# Nanobody design against 4a-hydroxytetrahydrobiopterin dehydratase

The target was 4a-hydroxytetrahydrobiopterin dehydratase from Bacterioplanes sanyensis.

Target sequence: MSDKLSDDAIQAALSTLPQWQQQMLQGVAALQKDFRFNDFASAMAFAQQVAKLADEHDHHPQLTITYGHVEVLWWSHDVNGISQRDVRLAELCEGL

Starting nanobody, numbered sequentially along the chain: QVQLQESGGGLVQAGSSLRLACAATGSDDIILIMGWYRQAPGKQRGMVAIIKRGGATEYADSVKGRFTISRDNAKNTVYLQMNSLKPEDTATYYCHARALPLDPSDVLAVDYWGQGTQVTVSS

Computed backbone of the complex, before any changes:
């Protein structure tokens, strides 16, 4: 599914996604944000909310959980880059 | 199009309480964030309190402990309980909503603002 975004569309999306950035993951562009929390339990609880969101949309991020942090990476392997679905899920993360 | 309707403002004496309400209507969009901003004459509009769909809240330092934001997701309505009001709280209070269109082909969230409700706190 499968509209890989142009560079211009990615920049437009990033203008509405504060603290998200484009990051290269093994040559593939991804949307990345590091969410900060006061402790590991709060970070884990947020990661569980992201996991539920991902399951509901059948599209899953890379999550890295450390003390006080959850790094979230959205990308689409079927287009080898960032798609509309990645932007939508990044926006939905901002509502968690 | 999301439409925001504020209510609950008014003129009160210092130390009093007010409760603001704002309902988001007119669309099935997903309302990710709702909140209250305020602007006094000659000042920039500043965040007072926000609440996310998932329940997380954030408050301006000047209102912590006095104001409480809450949200009814079923009604897309946000409330601001304002206790121990001070003359410094005098401002126009604006409801804000950040909405994600229901159509998934519309990938960008949109910010909506109410017309504002006046809160005036006299000494």
């Amino acid at each position: 599914m499968s509209d890989k975004l142009s560079d211009d569309a990615i920049q437009a999306a990033l203008s509405t996604l504060p603290q998200w950035q484009q990051q290269m993951l093994q040559g593939v562009a991804a949307l990345q944000k590091d969410f900060r929390f006061n402790d590991f339990a709060s970070a884990m609880a947020f990661a569980q909310q992201v996991a539920k969101l991902a399951d509901e949309h059948d599209h899953h991020p890379q999550l890295t959980i450390t003390y006080g942090h959850v790094e979230v990476l959205w990308w689409s392997h079927d287009v080898n880059g960032i798609s509309q679905r990645d932007v939508r899920l990044a926006e939905l993360c901002e509502g968690l | 199009q999301v439409q925001l309707q504020e209510s609950g403002g008014g003129l009160v004496q210092a130390g009093s309480s007010l409760r603001l309400a704002c309902a988001a209507t007119g669309s099935d969009d997903i309302i990710l964030i709702m909140g209250w901003y305020r602007q006094a004459p000659g000042k920039q509009r500043g965040m007072v309190a926000i609440i996310k769909r998932g329940g997380a809240t954030e408050y301006a330092d000047s209102v912590k402990g006095r104001f409480t934001i809450s949200r009814d997701n079923a009604k897309n309505t946000v409330y601001l309980q304002m206790n121990s009001l001070k003359p410094e709280d005098t401002a126009t209070y604006y409801c804000h909503a950040r909405a994600l269109p229901l159509d998934p082909s519309d990938v960008l969230a949109v910010d909506y603002w109410g017309q504002g409700t006046q809160v005036t706190v006299s000494s």

All structures and binding effects here are model predictions, and none was measured experimentally.

## Trial 1: Gly54 to Ala

With Gly54 to Ala in CDR2, the binder was predicted to grip the target better than the starting design did. Position 54 kept its backbone-to-backbone hydrogen bond with target Gly95, and the new methyl group added packing against Leu96, the last residue of the target chain. This nonpolar contact may have outweighed the loss of a hydrogen bond from binder Lys52 to the backbone of target Glu94. The variant became the current lead.

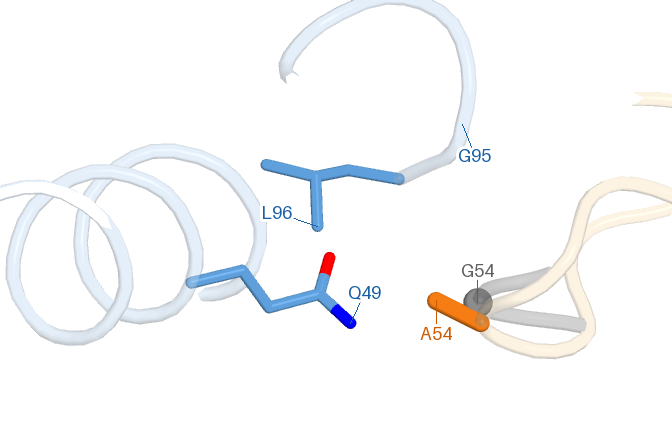
Gly54 to Ala near target Gln49, Gly95 and Leu96, with the old residue in gray, the new one in orange and the target's residues in blue. These views use one predicted model apiece and draw its polar contacts as dashes; only those that persist from model to model count as bonds in the text.

## Trial 2: Ile33 to Pro

Ile33 to Pro in the binder's CDR1 was expected to lower affinity sharply. Ile33 had only grazed target Glu94, yet the variant could not be placed reliably on the target. So faint a contact did not explain the loss. Proline lacks an amide hydrogen and restricts the backbone, so it may have distorted the chain beside binder Leu32. Ile33 was kept.

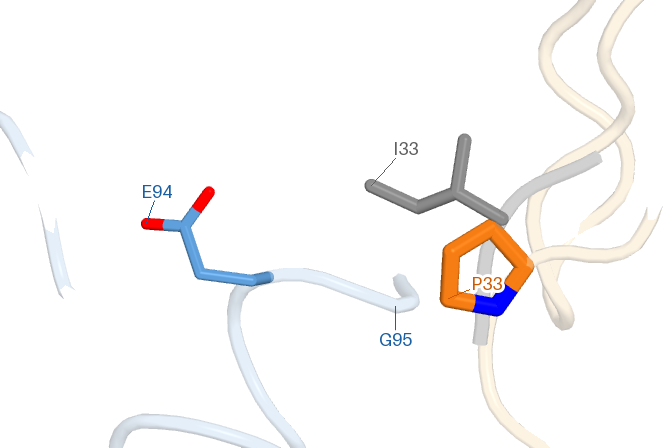
Ile33 to Pro beside target Glu94 and Gly95.

## Trial 3: Leu32 to Ile, Asp103 to Glu, Ser105 to Gly and Leu108 to Thr

The binder bearing Leu32 to Ile, Asp103 to Glu, Ser105 to Gly and Leu108 to Thr was predicted to engage the target far less tightly than the current lead. No dependable binding mode emerged. Leu32 in CDR1 had packed against target Leu92 and Gly95, and Leu108 in CDR3 against target Ala13 and Thr16. Asp103 and Ser105 had only brushed target Arg88 and Gln84, respectively. Altered branching at 32 or a looser loop at 105 could have mattered, but their effects were not separable. All four were dropped.

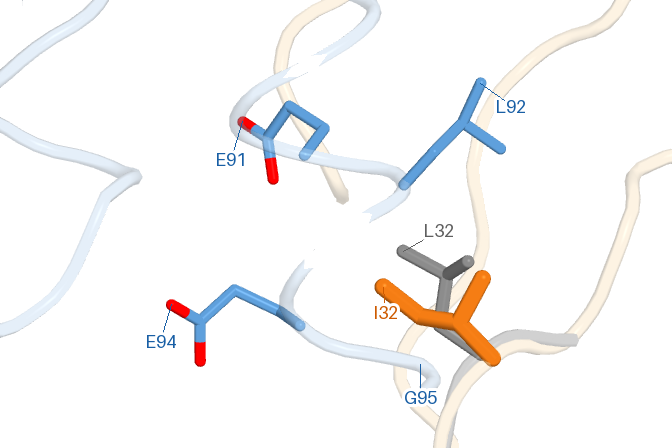
Leu32 to Ile, overlaid on the earlier pose, with target Glu91, Leu92, Glu94 and Gly95.

## Trial 4: Pro101 to Leu

The Pro101 to Leu mutant looked like a large step backward in predicted binding. The backbone of Pro101, in CDR3, had hydrogen-bonded to target Arg88, whereas the mutant had no trustworthy pose. Leucine offers the same carbonyl oxygen, so the proline ring was probably needed to hold the loop in a shape that presented it. Pro101 stayed.

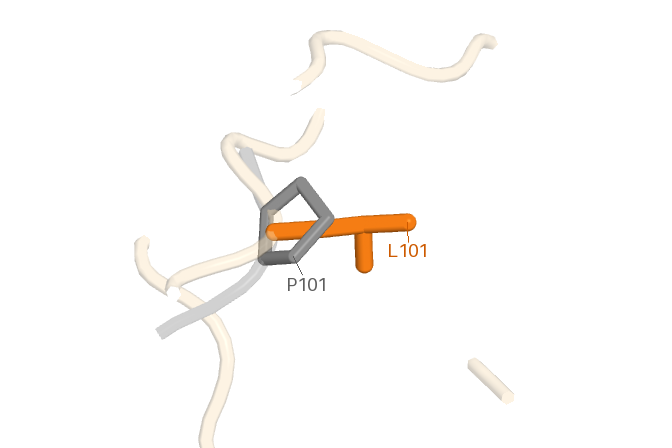
Close-up of Pro101 to Leu, overlaid on the earlier pose.

## Trial 5: Arg53 to Met

With Arg53 to Met in CDR2, binding was expected to stay about level with the current lead. Methionine preserved the backbone-to-backbone hydrogen bond with target Gly95 and also packed against that residue. Because the bond did not involve the side chain, the positive charge appeared dispensable. The substitution was not carried forward.

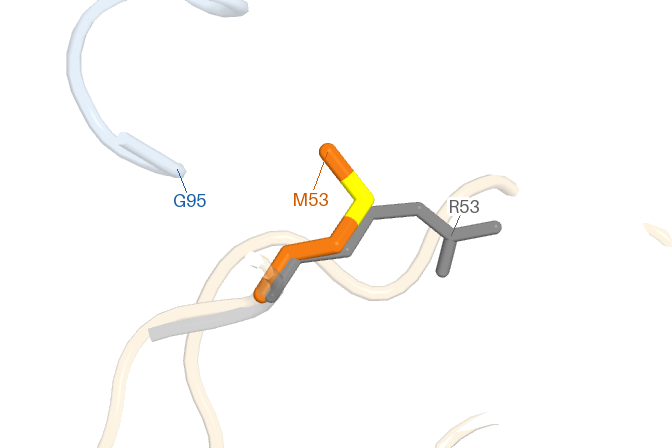
Arg53 to Met next to target Gly95.

## Trial 6: Arg53 to Lys, Pro104 to Glu, Asp106 to Ile and Val107 to Pro

The variant with Arg53 to Lys, Pro104 to Glu, Asp106 to Ile and Val107 to Pro was predicted to bind more avidly than the current lead. In CDR2, Lys53 kept the backbone bond to target Gly95 and added packing there.

The other substitutions lay in CDR3, around target Arg88. Glu104 packed against it as proline had, placing a negative charge near the arginine, though no salt bridge was seen. Asp106 had made only glancing contact, while Ile106 hydrogen-bonded to Arg88 through its backbone. Pro107 retained valine's packing on target Gln84 and Val87 and reached Arg88 too. Binder Leu102 lost its backbone bond to Arg88. The loop may have fitted the helix more closely, but no single substitution could be credited. All four entered the current lead.

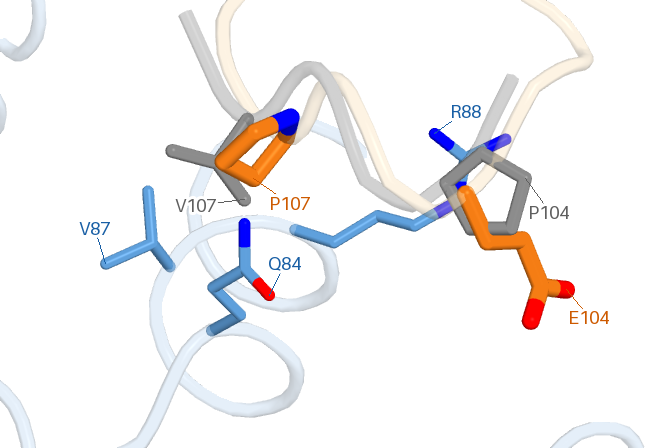
Val107 to Pro and Pro104 to Glu with target Gln84, Val87 and Arg88.

## Trial 7: Leu32 to Phe, Leu100 to Phe, Leu102 to Asp and Ser105 to Lys

With Leu32 to Phe, Leu100 to Phe, Leu102 to Asp and Ser105 to Lys, the binder was predicted to grip far worse, and its placement became uncertain. Leu32 and Leu100 had both packed on target Glu91 and Leu92, with Leu32 also reaching Gly95 and Leu100 reaching Arg88. Two aromatic rings may have crowded this shared patch. Leu102 and Ser105 had hardly met the target, although new charges there could also have disturbed CDR3. The set was discarded.

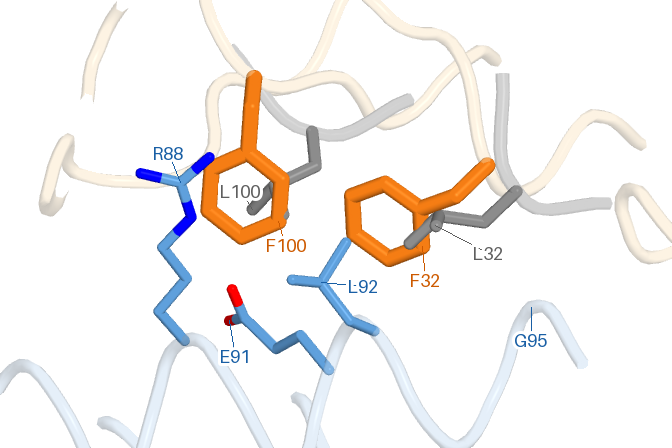
Leu32 to Phe and Leu100 to Phe with target Arg88, Glu91, Leu92 and Gly95.

## Trial 8: Arg98 to Leu

Arg98 to Leu in the binder's CDR3 was expected to reduce affinity greatly. Arginine had formed a salt bridge with target Glu91 and a hydrogen bond to the backbone of target Thr16, linking two helices. Leucine, shorter and uncharged, could supply neither and made no lasting contact with the target. This suggested that Arg98 was a polar anchor, and it was retained.

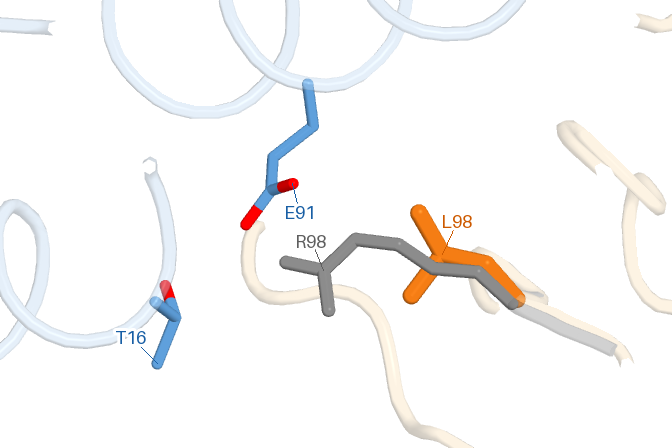
Arg98 to Leu with target Thr16 and Glu91.

## Trial 9: Leu108 to Thr

The binder bearing Leu108 to Thr was predicted to engage the target about as tightly as the current lead. Threonine packed against target Ala13 as leucine had, so a smaller, partly polar side chain seemed sufficient at this CDR3 position. It was therefore a less likely cause of the loss in trial 3, although the surrounding loop had since changed. The current lead kept Leu108.

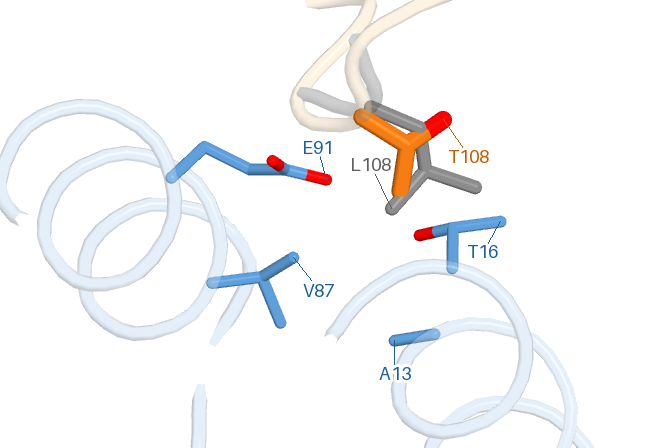
Leu108 to Thr with target Ala13, Thr16, Val87 and Glu91.

## Trial 10: Pro107 to Arg

In the predictions, Pro107 to Arg looked like a step backward for binding. Proline had nestled against target Gln84, Val87 and Arg88, while arginine found no stable contact. The backbone bond to Arg88 also shifted from binder Ile106 back to Leu102. A long, positive side chain probably suited this spot beside a valine and an arginine less well than a compact nonpolar one. Pro107 remained.

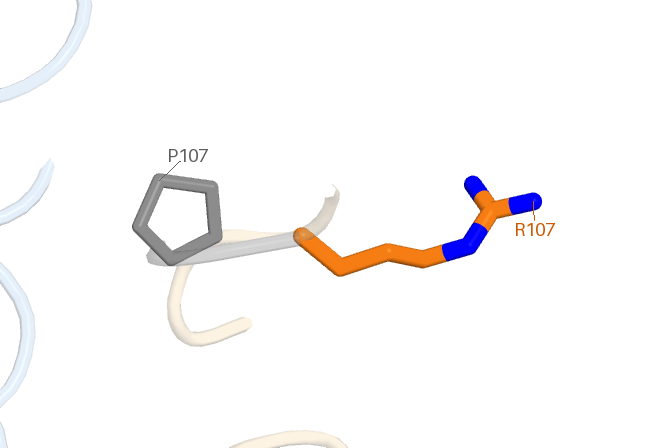
Pro107 to Arg, with the earlier binder overlaid on the new pose.

## Trial 11: Ile30 to Glu, Leu32 to Phe, Arg98 to Tyr and Asp103 to Asn

Once Ile30 to Glu, Leu32 to Phe, Arg98 to Tyr and Asp103 to Asn were combined, binding was expected to fall far below that of the current lead. No convincing complex was obtained. Tyrosine could not replace the salt bridge from Arg98 to target Glu91, a plausible cause given trial 8. However, the packing of Leu32 on target Glu91, Leu92 and Gly95 was also at stake. Ile30 had only skimmed target Arg88 and Leu92, and Asp103 only Arg88. None was adopted.

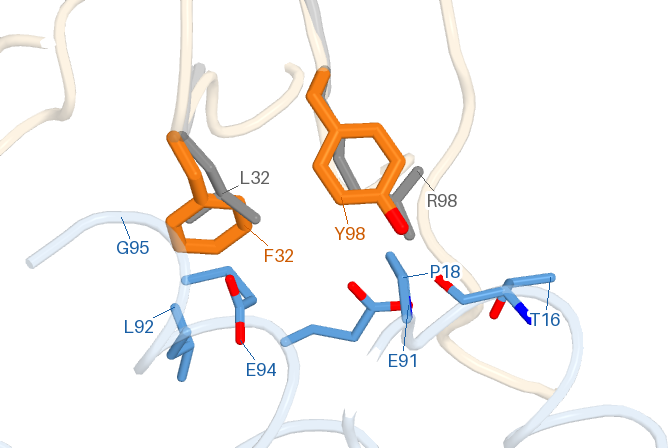
Arg98 to Tyr and Leu32 to Phe, overlaid on the earlier pose, with target Thr16, Glu91, Leu92 and Gly95.

## Trial 12: Leu32 to Gly

The Leu32 to Gly variant was predicted to bind far less avidly than the current lead. Glycine removed the side chain that had covered target Glu91, Leu92 and Gly95, and no reliable pose remained. Made alone, this substitution pointed to Leu32 as important, probably for its nonpolar packing, though added flexibility in CDR1 may have contributed. Leu32 was kept.

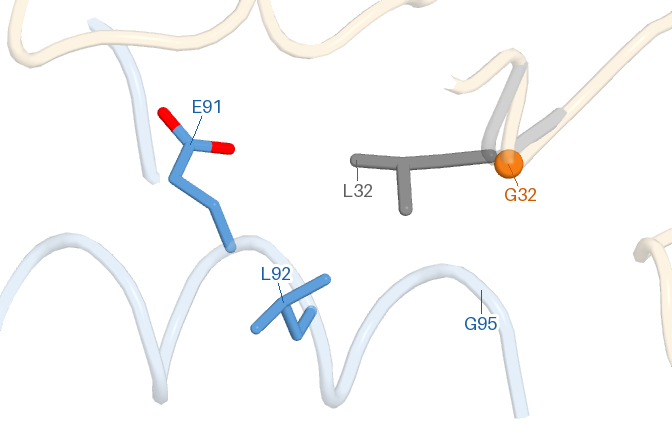
Leu32 to Gly, overlaid on the earlier pose, with target Glu91, Leu92 and Gly95.

## Trial 13: Glu104 to His

With Glu104 to His, the binder was predicted to grip the target worse. Histidine still packed on target Arg88 and even hydrogen-bonded to it, but the backbone bond from binder Ile106 to Arg88 disappeared. That exchange, or the removal of a negative charge near the arginine, may have cost more than the new bond provided. Glu104 stayed in the current lead.

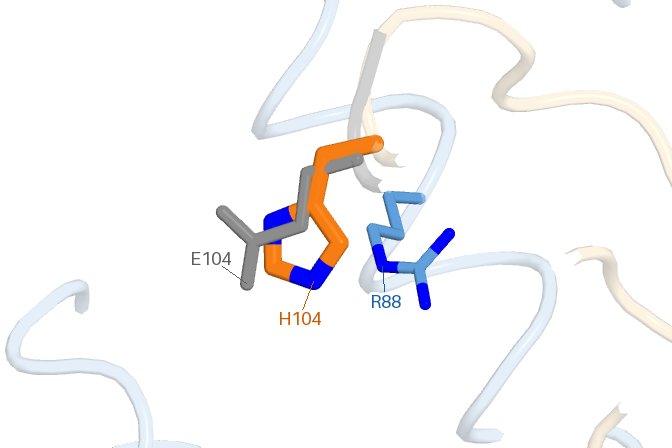
Glu104 to His beside target Arg88.

## Trial 14: Ile30 to Pro, Leu32 to Phe, Leu102 to Phe and Leu108 to Gln

Together, Ile30 to Pro, Leu32 to Phe, Leu102 to Phe and Leu108 to Gln were expected to lower affinity steeply. The binder had no well-defined position on the target. Ile30 and Leu102 had been marginal contacts near target Arg88, and Leu108 had rested on target Ala13. Phe32 again replaced a leucine that fitted against target Glu91, Leu92 and Gly95. Its recurrence in poorly scoring variants made it a suspect, but it was never tested alone, and Pro30 could also have reshaped CDR1. The current lead was unchanged.

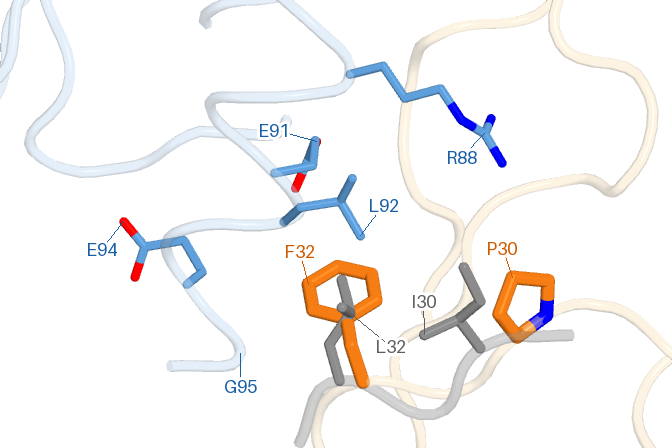
Leu32 to Phe and Ile30 to Pro with target Arg88, Glu91, Leu92, Glu94 and Gly95.

## Trial 15: Lys52 to Arg, Ala54 to Leu, Leu100 to Phe and Ile106 to Glu

The binder bearing Lys52 to Arg, Ala54 to Leu, Leu100 to Phe and Ile106 to Glu was predicted to engage far less tightly than the current lead, with no credible pose. Lys52 had packed along target Glu94, Gly95 and Leu96, and Ala54 had bonded to Gly95 and touched Leu96. Leu100 had lain on target Arg88, Glu91 and Leu92, while the Ile106 backbone had bonded to Arg88. Extra bulk at 52, 54 or 100 may have obstructed these contacts, but the cause was unresolved. The substitutions were set aside.

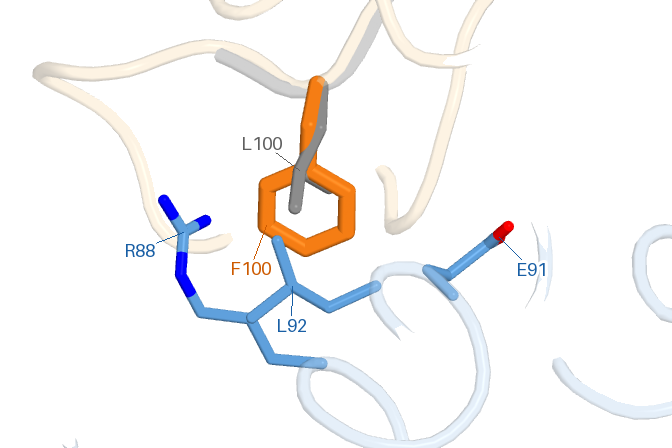
Leu100 to Phe, overlaid on the earlier pose, with target Arg88, Glu91 and Leu92.

## Trial 16: Lys52 to Trp

Lys52 to Trp looked like a major setback for predicted binding. The flexible lysine had lain along target Glu94, Gly95 and Leu96, whereas the tryptophan variant could not be docked with any certainty. A rigid indole may have been too large here, and it also removed a positive charge near the acidic end of the target. Charge alone might not suffice, since Arg52 had also appeared in a much weaker predicted binder, albeit with other substitutions. Lys52 was retained.

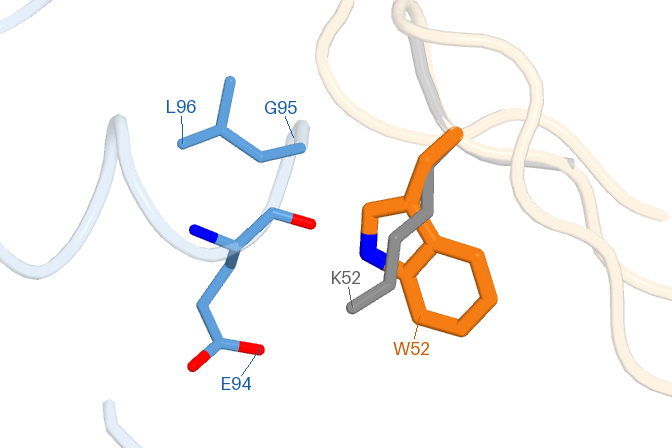
Lys52 to Trp, overlaid on the earlier pose, with target Glu94, Gly95 and Leu96.

## Trial 17: Arg98 to Ser, Glu104 to Asn, Pro107 to Leu and Leu108 to Glu

With Arg98 to Ser, Glu104 to Asn, Pro107 to Leu and Leu108 to Glu, binding was expected to decrease markedly relative to the current lead. The binding mode was left unresolved. Serine lacked the reach and charge to bridge target Thr16 and Glu91 as Arg98 had. The other substitutions altered residues that had packed on target Arg88 (Glu104), Gln84, Val87 and Arg88 (Pro107), and Ala13 (Leu108). Losing Arg98 might have been enough, but the effects could not be separated. None was carried forward.

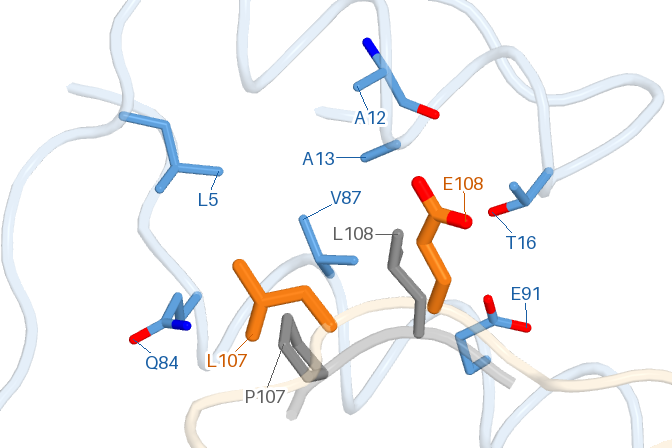
Pro107 to Leu and Leu108 to Glu, overlaid on the earlier pose, with target Ala13, Thr16, Gln84, Val87 and Glu91.

## Final design and what the predictions favored

The best design came from trial 6 and carried Arg53 to Lys, Gly54 to Ala, Pro104 to Glu, Asp106 to Ile and Val107 to Pro. It was predicted to bind far better than the starting nanobody, with moderate confidence in the modelled interface.

Final sequence: QVQLQESGGGLVQAGSSLRLACAATGSDDIILIMGWYRQAPGKQRGMVAIIKKAGATEYADSVKGRFTISRDNAKNTVYLQMNSLKPEDTATYYCHARALPLDESIPLAVDYWGQGTQVTVSS

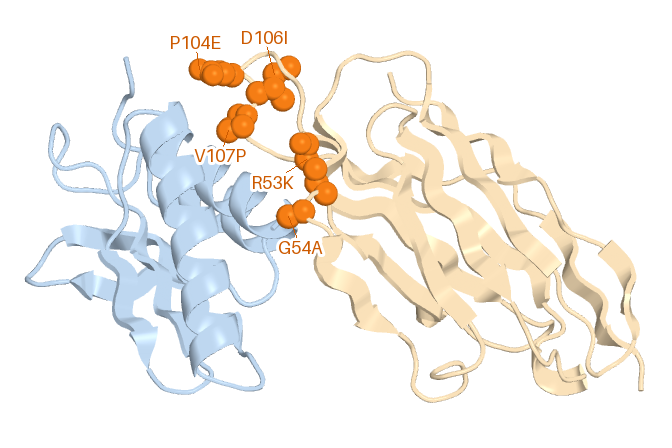
The whole final complex, with the target in pale blue, the binder in pale orange and the side chains that differ from the start as orange spheres.

The predictions favored a binder that followed the target's last helix from Gln84 to the chain end at Leu96. At the center, they favored a long, positive side chain, binder Arg98, to join target Glu91 and Thr16. Beside it, medium-sized aliphatic residues, Leu32 and Leu100, covered target Glu91 and Leu92.

At the target's chain end, the preferred binder residues were a flexible Lys52 and a small Ala54, with the backbone at 53 and 54 bonding to target Gly95. Around target Arg88, the models favored backbone bonds from binder Pro101 and Ile106, glutamate over histidine at 104, and a compact nonpolar residue at 107. Position 53 tolerated methionine, and 108 tolerated threonine.

The predictions argued against removing Arg98 or Pro101, and against Gly32, Pro33, Trp52 and Arg107 in the binder. Phenylalanine at 32 or 100 also warranted caution, although that evidence came only from combined substitutions.